The target is a bacterial PIN domain-containing protein.

Target sequence: MKRVFLDANVLFTAAHNPSGKAALLMELAERVYWHLMTSELACEEARRNICIKFPDCLPRIEELCRSIHIVSHVHEMDCPLELPDKDKPIFMAAVQGRASHLLTGDLAHFGPFMNKASETQYIVIQTVSDFFLSFLSE

Starting antibody Fv, numbered sequentially along each chain: VH: QVQLVQSGAEVKKPGASVKVSCKGSGYSLTGSIIHWVRQAPGQRLEWIGEILVPRNVIRYNQKFKGRVTLTVDISASTAYMELSSLRSEDTAVYYCAREWVLNLSRYIWGQGTLVTVSS VL: DVVMTQSPLSLPVTPGEPASISCRSSQSLVTALGTNSLNWYLQKPGQSPQLLIYGATSRVSGVPDRFSGSGSGTDFTLKISRVEAEDVGVYYCMQYNQYPFTFGQGTKVEIK

Co-folded model of the target and the binder:
């Protein structure tokens, strides 16, 4: 069973684009193809961005965050990845939740770590598009 | 144009098995959920089960669990439904349907396969 | 299992007139995303079913805009604003909120 941690930008996209791949990811999770998780920090960031850019979607981001398993917060310890300080808690939350996958659209900061599970605590870091591509291939 | 082509009609005796094929024309079945649905004469449509390709995540309607087996041959682009221990109540048109994982609004049906179970 | 109940079961219509088909579920079909897990299919005489509406309200590409779906929770409606001869057949609602997926009884639409 895949255990999939969602970065804030994935939550943001799902909330305002109901026909996109991020929303599809949520729909298939309800059919138990994988388990979703995220953190309070990711939800707070997504909620802030929705409030600024798509305020009519606030009820949707609230419902998404209520329906997804929230990884318990612990103080960040040493992050083994060269990430900006703001991104370290996201990766460490994925480690805490024992995620098999961390999905993000942040190519600037997570790009160097994409599809390098042996370098990322055996957590496959991917975009939503790459997650679907790998899941649907042999 | 994408099509699903099913095997031809079958006549079976009670207690036998039937295996219906569902071939994707010109395209791989990868990235799909293949559903199986039947319609007995004068009855509503009844969902039998689904299989996700290529991961083989399978779900059965509990009514059929133990008698139905869903499989896929990816290289042949063909899904199969096998129903065992046939009874006269299993007489129906059996359909496969393809749902695309990346576009759940994309949904096509095979032409149907009549299975007749008679003594 | 979620029970799906359609009404009417038979709907004779005059061409050019509106038609309305009701579908009720024994349980709410609302998802965590706020959408509704309900499809509408048309089975024309001698054909396989075809998907018309998904998610209760969304028309499949190529389906005429005279077809519309509405409703939420347990009560859903398919409307045809002006029935044409090509619209005859049996209409089914189907829920995919819970396994097993279940269909309504069907509504046979035919020309008077």
């Amino acid at each position: 069973m895949k255990r999939v941690f969602l970065d804030a930008n994935v939550l943001f996209t799902a909330a305002h684009n109901p026909s996109g791949k991020a929303a599809l990811l949520m729909e298939l999770a309800e059919r138990v193809y994988w388990h979703l998780m995220t953190s309070e920090l990711a939800c707070e960031e997504a909620r802030r961005n929705i409030c600024i850019k798509f305020p009519d979607c606030l009820p949707r981001i609230e419902e998404l965050c209520r329906s997804i398993h929230i990884v318990s917060h612990v103080h960040e310890m040493d992050c083994p990845l060269e990430l900006p300080d703001k991104d370290k808690p996201i990766f460490m939350a994925a480690v805490q939740g024992r995620a098999s996958h961390l999905l993000t659209g942040d190519l600037a900061h997570f790009g160097p770590f994409m599809n390098k599970a042996s370098e990322t605590q055996y957590i496959v870091i991917q975009t939503v598009s790459d997650f679907f591509l790998s899941f649907l291939s042999e | 144009q994408v099509q699903l082509v099913q095997s031809g009609a079958e006549v079976k005796k009670p207690g036998a098995s039937v295996k219906v094929s569902c071939k994707g024309s010109g395209y791989s079945l990868t990235g799909s959920i293949i559903h199986w649905v039947r319609q007995a004469p004068g009855q509503r449509l009844e969902w039998i089960g689904e299989i996700l390709v290529p991961r083989n995540v399978i779900r059965y309607n509990q009514k059929f669990k133990g008698r139905v087996t869903l499989t896929v041959d990816i290289s042949a682009s063909t899904a199969y439904m096998e129903l065992s221990s046939l009874r006269s109540e299993d007489t129906a048109v059996y359909y496969c349907a393809r749902e695309w994982v990346l576009n759940l609004s994309r949904y096509i049906w095979g032409q149907g396969t009549l299975v007749t179970v008679s003594s | 299992d979620v029970v799906m109940t359609q009404s009417p079961l038979s709907l004779p219509v005059t061409p050019g007139e509106p038609a309305s088909i009701s579908c009720r579920s024994s349980q709410s079909l609302v998802t965590a995303l706020g959408t509704n897990s309900l499809n509408w299919y048309l089975q024309k005489p001698g054909q396989s079913p075809q998907l018309l509406i998904y998610g209760a309200t969304s028309r499949v590409s190529g389906v005429p805009d005279r077809f519309s779906g509405s409703g939420s929770g347990t009560d859903f409606t398919l409307k045809i604003s002006r029935v044409e001869a090509e619209d005859v057949g049996v209409y089914y609602c189907m829920q995919y909120n819970q396994y097993p997926f279940t269909f309504g009884q069907g509504t046979k639409v035919e020309i008077k």

All structures and outcomes here are computed predictions, not laboratory measurements.

## Round 1: heavy-chain R55L

Heavy-chain Arg55, in CDR-H2, rests on target Phe135, hydrogen-bonds to the target backbone at Ser134 and Phe135, and lies near the like-charged Lys2. In silico, the R55L variant's affinity falls far below that of the starting design, which remains the running best. No reliable pose emerges, so lost hydrogen bonding in this loop setting is only a possible cause.

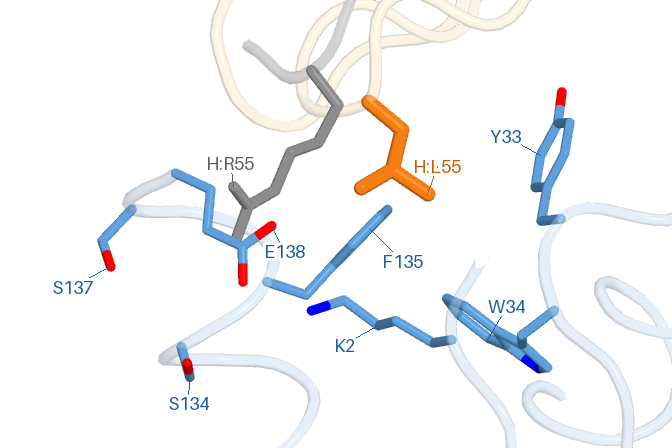
Heavy-chain R55L, with the old side chain gray, the new one orange, and target residues including Lys2, Ser134 and Phe135 blue. These views use one predicted model apiece and draw its polar contacts as dashes; the description keeps to bonds found in a majority of the models.

## Round 2: light-chain N97K

Light-chain Asn97, in CDR-L3, has no stable contact with the target. The computed verdict on N97K is strongly beneficial, and the variant becomes the running best. Lys97 forms a salt bridge with Glu30 on a target helix. Lysine probably supplies both the reach and the complementary charge that asparagine lacks.

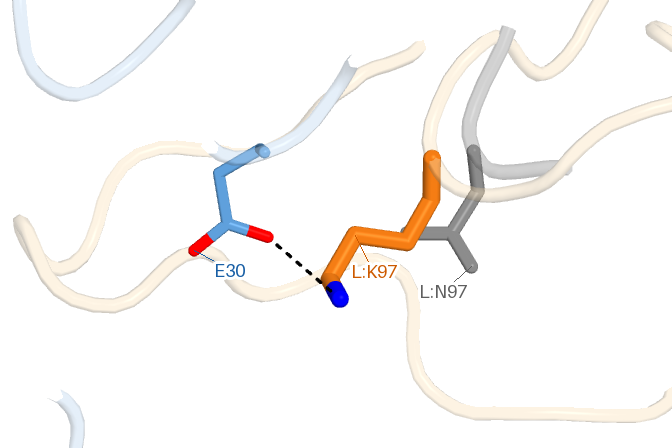
Light-chain N97K with target Glu30.

## Round 3: heavy-chain I33E

Heavy-chain Ile33, in CDR-H1, lies against target Tyr33. Our model suggests that I33E severely hinders recognition. Glu33 keeps that contact, hydrogen-bonds to Tyr33 and pairs with target Arg31. However, heavy-chain Glu50 loses its hydrogen bond to Tyr33, Val57 its packing there, and Arg55 its bond to the target backbone. The added charge may disturb its neighbors more than its own bonds repay.

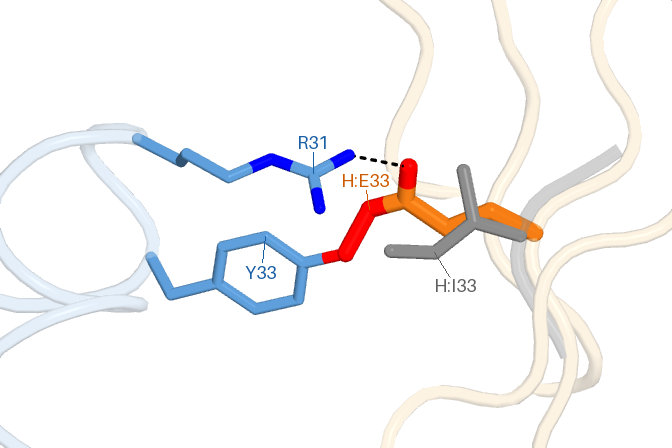
Heavy-chain I33E with target Arg31 and Tyr33.

## Round 4: light-chain Y99D

Light-chain Tyr99, in CDR-L3, leans on target Arg31. Y99D is expected to lower affinity. Asp99 makes no lasting target contact: although its charge complements arginine, it is probably too short to replace the ring.

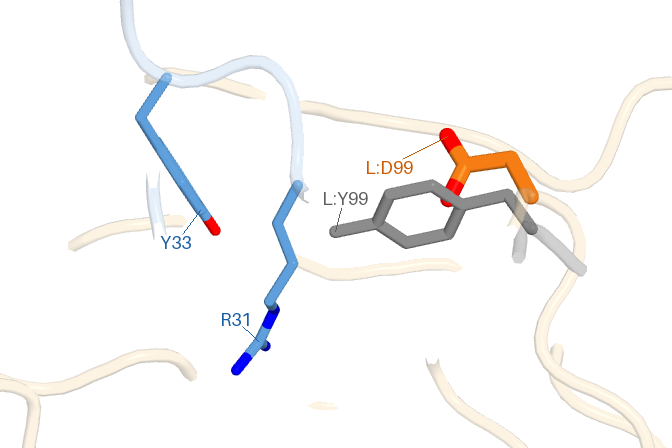
Light-chain Y99D with target Arg31 and Tyr33.

## Round 5: heavy-chain R55N

In the running best, heavy-chain Arg55 sits near target Lys2, touches Phe135 and bonds to its backbone, and forms a salt bridge with Glu138. The R55N variant's modelled affinity is on par with the running best, and it is not adopted. Asn55 retains both Phe135 interactions. Relief from Lys2 repulsion may offset losing Glu138.

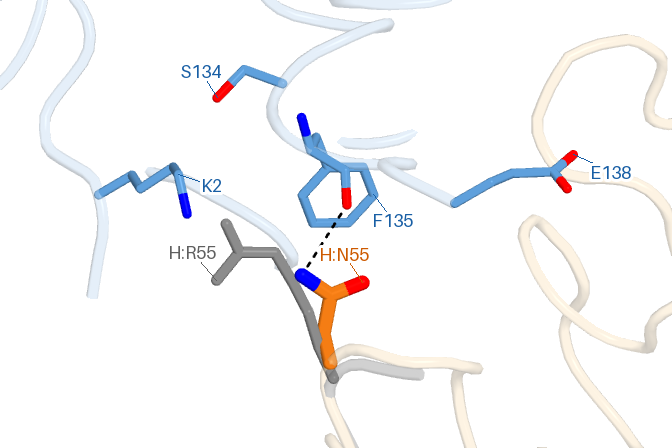
Heavy-chain R55N with target Lys2, Phe135 and Glu138.

## Round 6: heavy-chain L52I

Heavy-chain Leu52, in CDR-H2, contacts target Tyr33 and Phe135. The prediction rates L52I as detrimental. Ile52 meets target Arg31 and Val32 instead. Heavy-chain Pro54 and Arg59 gain interactions, while Ile33, Glu50 and Arg55 lose some. Branching closer to the backbone seems to fit the target's aromatic rings less well.

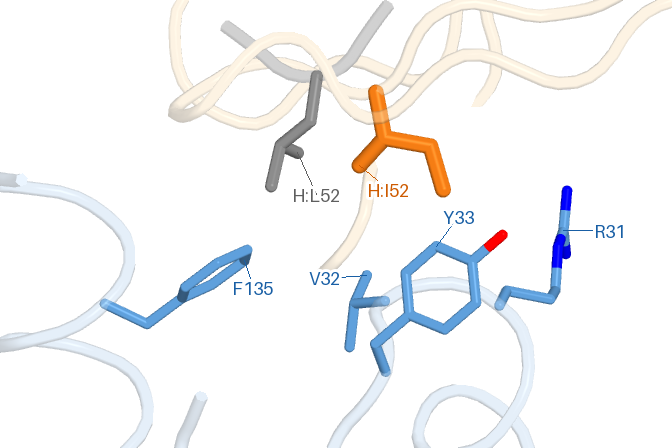
Heavy-chain L52I with target Arg31, Val32, Tyr33 and Phe135.

## Round 7: heavy-chain L104I

Heavy-chain Leu104, in CDR-H3, touches Leu24 and Glu27 on a target helix. Our model suggests that L104I leaves recognition about the same, and the running best stands. Ile104 holds no steady contact, which implies that this packing contributes little.

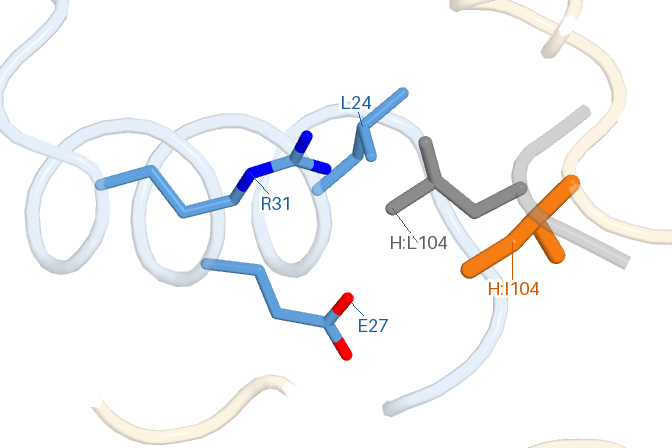
Heavy-chain L104I with target Leu24, Glu27 and Arg31.

## Round 8: heavy-chain R55Y

Tyrosine replaces heavy-chain Arg55, which engages target Phe135 and Glu138. R55Y is expected to lower affinity sharply. Tyr55 still touches both and keeps the backbone hydrogen bond. The salt bridge disappears, but asparagine tolerates that loss, so the contacts do not explain the decline.

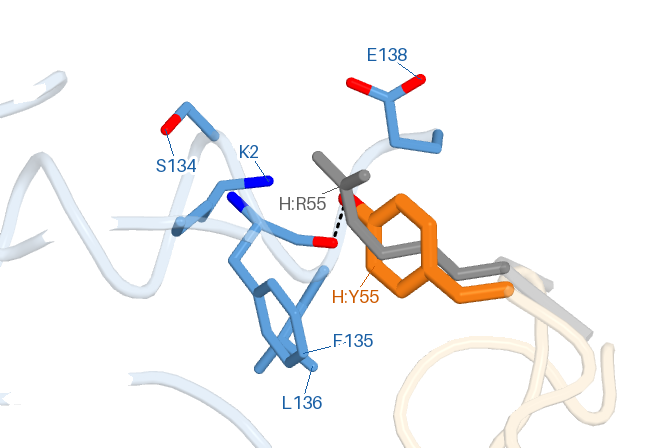
Heavy-chain R55Y with target Lys2, Phe135 and Glu138.

## Round 9: heavy-chain V57I

Heavy-chain Val57, in CDR-H2, sits against target Tyr33. In silico, the V57I variant's affinity improves, and this replacement joins light-chain N97K in the running best. Ile57 keeps Tyr33 and also reaches target Phe135. Its extra carbon probably extends the nonpolar packing across both rings.

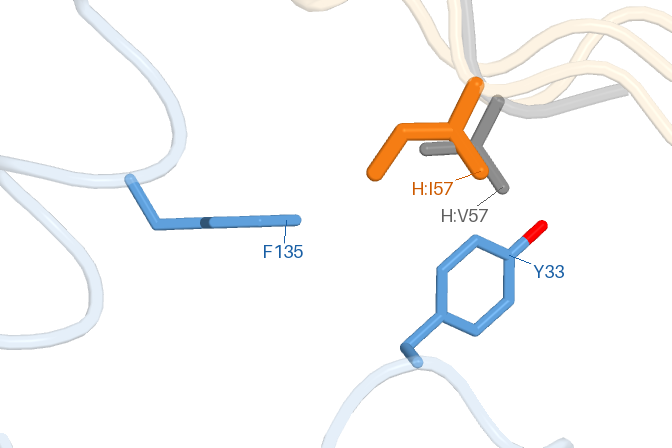
Heavy-chain V57I with target Tyr33 and Phe135.

## Round 10: heavy-chain R55Q/light-chain T35S

Heavy-chain Arg55 now touches target Phe135 and Glu138 and bonds to the Ser134 and Phe135 backbone. Light-chain Thr35, in CDR-L1, only grazes target Glu27. The computed verdict on R55Q/T35S is detrimental.

Gln55 keeps only the Phe135 interactions, and Ser35 has no stable partner. Heavy-chain Pro54 loses target Leu136 and Glu138, while light-chain Leu33 gains target Ala14. A looser hold on the target's C-terminus may be responsible, but the replacements cannot be judged separately.

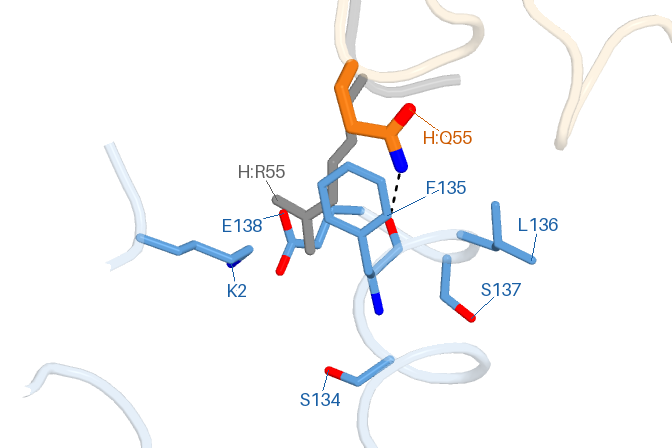
Heavy-chain R55Q with target Ser134, Phe135, Leu136 and Glu138.

## Round 11: light-chain F101T

Light-chain Phe101, in CDR-L3, rests against target Arg31. Our model suggests that F101T has little effect on recognition, and it is not carried forward. Thr101 loses the contact, and the salt bridge from heavy-chain Glu50 to Arg31 also goes. Other partners of Arg31 may suffice.

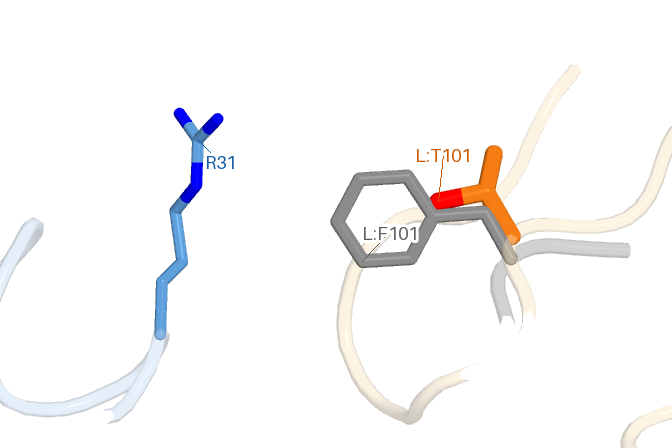
Light-chain F101T with target Arg31.

## Round 12: heavy-chain L52S

Serine replaces heavy-chain Leu52, which lies against target Tyr33 and Phe135. L52S is expected to reduce affinity greatly. The pose is too uncertain to assign contacts, but a small polar side chain would plausibly leave these rings poorly covered.

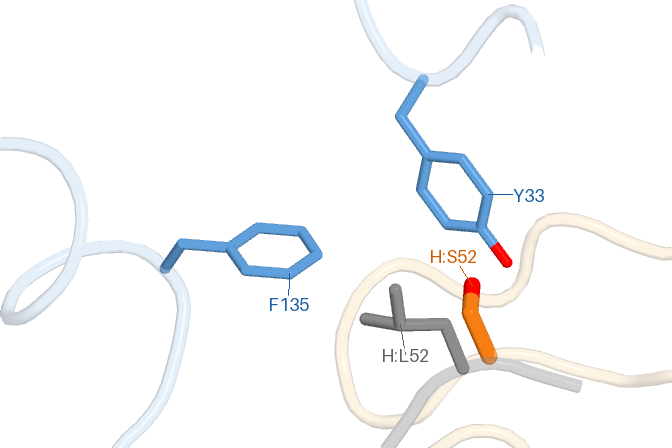
Heavy-chain L52S with target Tyr33 and Phe135.

## Round 13: heavy-chain E99Q/S105Y

In CDR-H3, heavy-chain Glu99 forms a salt bridge with target Arg31, while Ser105 has no persistent contact. The E99Q/S105Y variant's predicted affinity roughly matches the running best, which stays unchanged. Gln99 hydrogen-bonds to Arg31, and Tyr105 to target Glu27. The new bond may balance the lost charge pair, or both changes may matter little.

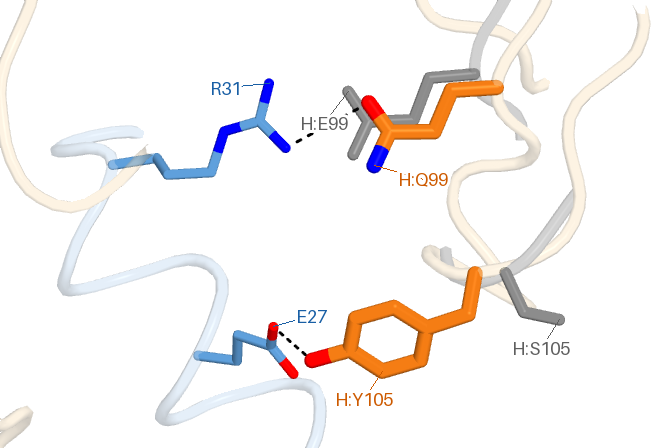
Heavy-chain E99Q/S105Y with target Glu27 and Arg31.

## Round 14: heavy-chain L52W

Tryptophan takes the place of heavy-chain Leu52 beside target Tyr33 and Phe135. The prediction rates L52W as strongly detrimental. No dependable pose results. The double ring may be too bulky for the available space.

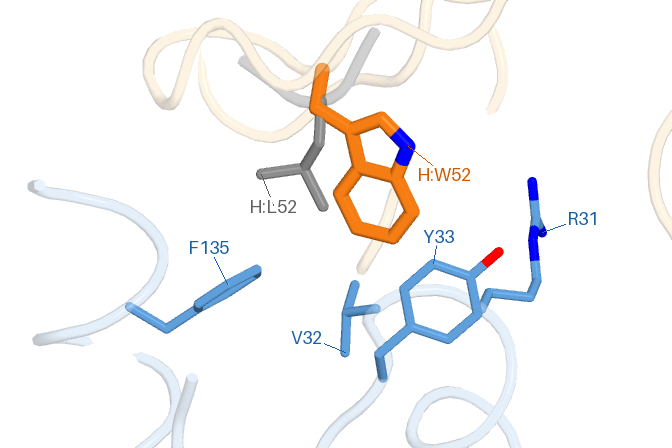
Heavy-chain L52W with target Arg31, Val32, Tyr33 and Phe135.

## Round 15: heavy-chain L102E

Heavy-chain Leu102, in CDR-H3, nestles against target Phe132 and Leu136. Our model suggests that L102E hinders recognition. Glu102 keeps Leu136 and gains a salt bridge with target Lys21, but loses Phe132. The bridge probably cannot repay the cost of placing a charge on a nonpolar patch.

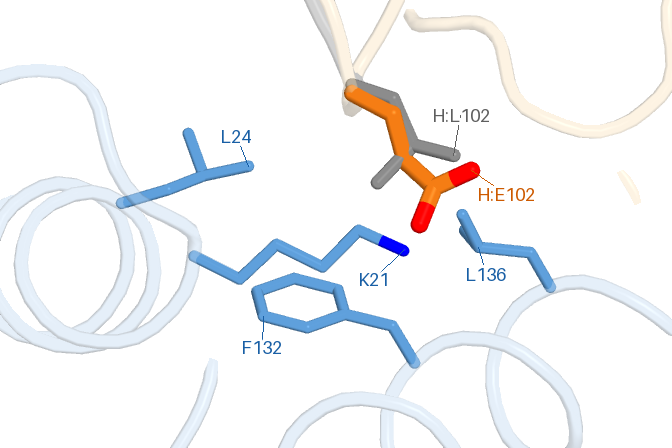
Heavy-chain L102E with target Lys21, Phe132 and Leu136.

## Round 16: heavy-chain L102M

Methionine replaces the same heavy-chain leucine against target Phe132 and Leu136. L102M is expected to leave affinity intact, and the running best stands. Met102 keeps both contacts and adds target Lys21 and Leu24. Covering the original patch seems to matter more than reaching beyond it.

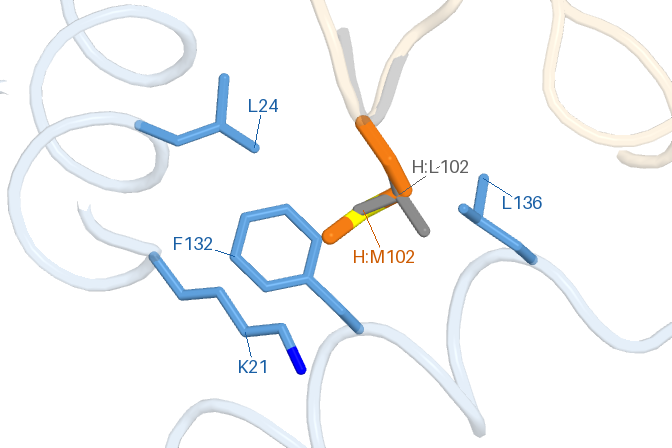
Heavy-chain L102M with target Lys21, Leu24, Phe132 and Leu136.

## Round 17: heavy-chain L52F/R55L

Heavy-chain Leu52 touches target Tyr33 and Phe135. Heavy-chain Arg55, near target Lys2, contacts Phe135 and Glu138 and bonds to the backbone. In silico, the L52F/R55L variant's affinity improves, making it the running best.

Phe52 meets target Tyr33, Trp34 and Phe135, while Leu55 meets Lys2, Trp34 and Phe135. Heavy-chain Glu50 trades its Arg31 salt bridge for packing against Tyr33, heavy-chain Pro54 trades Glu138 for Phe135, and heavy-chain Ile57 loses Phe135. The pair plausibly builds a nonpolar surface reaching Trp34 while removing repulsion from Lys2. Since R55L alone fares very poorly in the starting design, its effect appears to depend on its neighbors. L52F is untested alone, so the credit belongs to the pair.

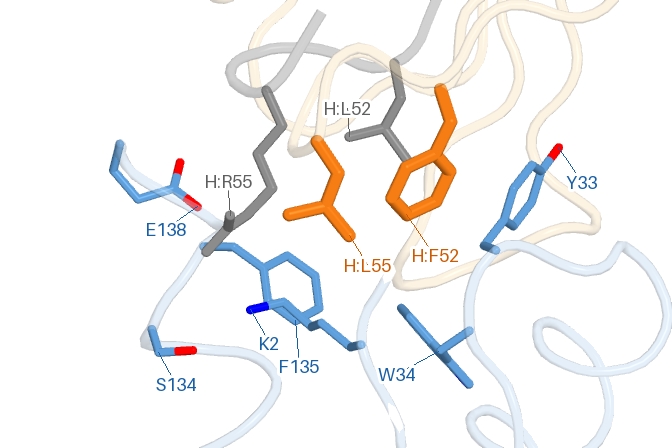
Heavy-chain L52F/R55L with target Lys2, Tyr33, Trp34 and Phe135.

## The final design and the target's preferences

The best design overall carries light-chain N97K and heavy-chain L52F/R55L/V57I. It is predicted to bind far better than the starting design, and its interface is modelled with confidence.

Final sequence: VH: QVQLVQSGAEVKKPGASVKVSCKGSGYSLTGSIIHWVRQAPGQRLEWIGEIFVPLNIIRYNQKFKGRVTLTVDISASTAYMELSSLRSEDTAVYYCAREWVLNLSRYIWGQGTLVTVSS VL: DVVMTQSPLSLPVTPGEPASISCRSSQSLVTALGTNSLNWYLQKPGQSPQLLIYGATSRVSGVPDRFSGSGSGTDFTLKISRVEAEDVGVYYCMQYKQYPFTFGQGTKVEIK

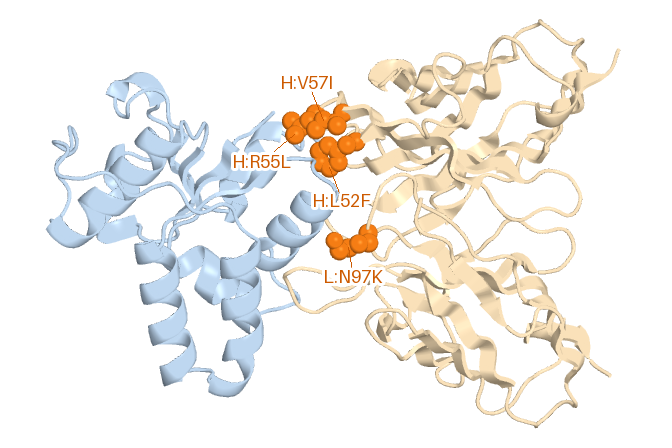
The final complex, with the target pale blue, the binder pale orange, and side chains that differ from the start as orange spheres.

The predictions favor well-fitted nonpolar side chains over target Tyr33, Trp34 and Phe135: heavy-chain Ile33, Ile57, and Phe52 paired with Leu55. Beside heavy-chain Leu52, position 55 does best with arginine or asparagine. Heavy-chain position 102 suits leucine or methionine against target Phe132 and Leu136. On the charged target helix, the favored partners are light-chain Lys97 for Glu30 and light-chain Tyr99 for Arg31. Heavy-chain position 104 and light-chain position 101 appear more forgiving.

The predictions disfavor acidic replacements at heavy-chain positions 33 and 102 and light-chain position 99, even where a salt bridge forms. They also disfavor isoleucine, serine or tryptophan at heavy-chain position 52, and leucine or tyrosine at position 55 while Leu52 remains.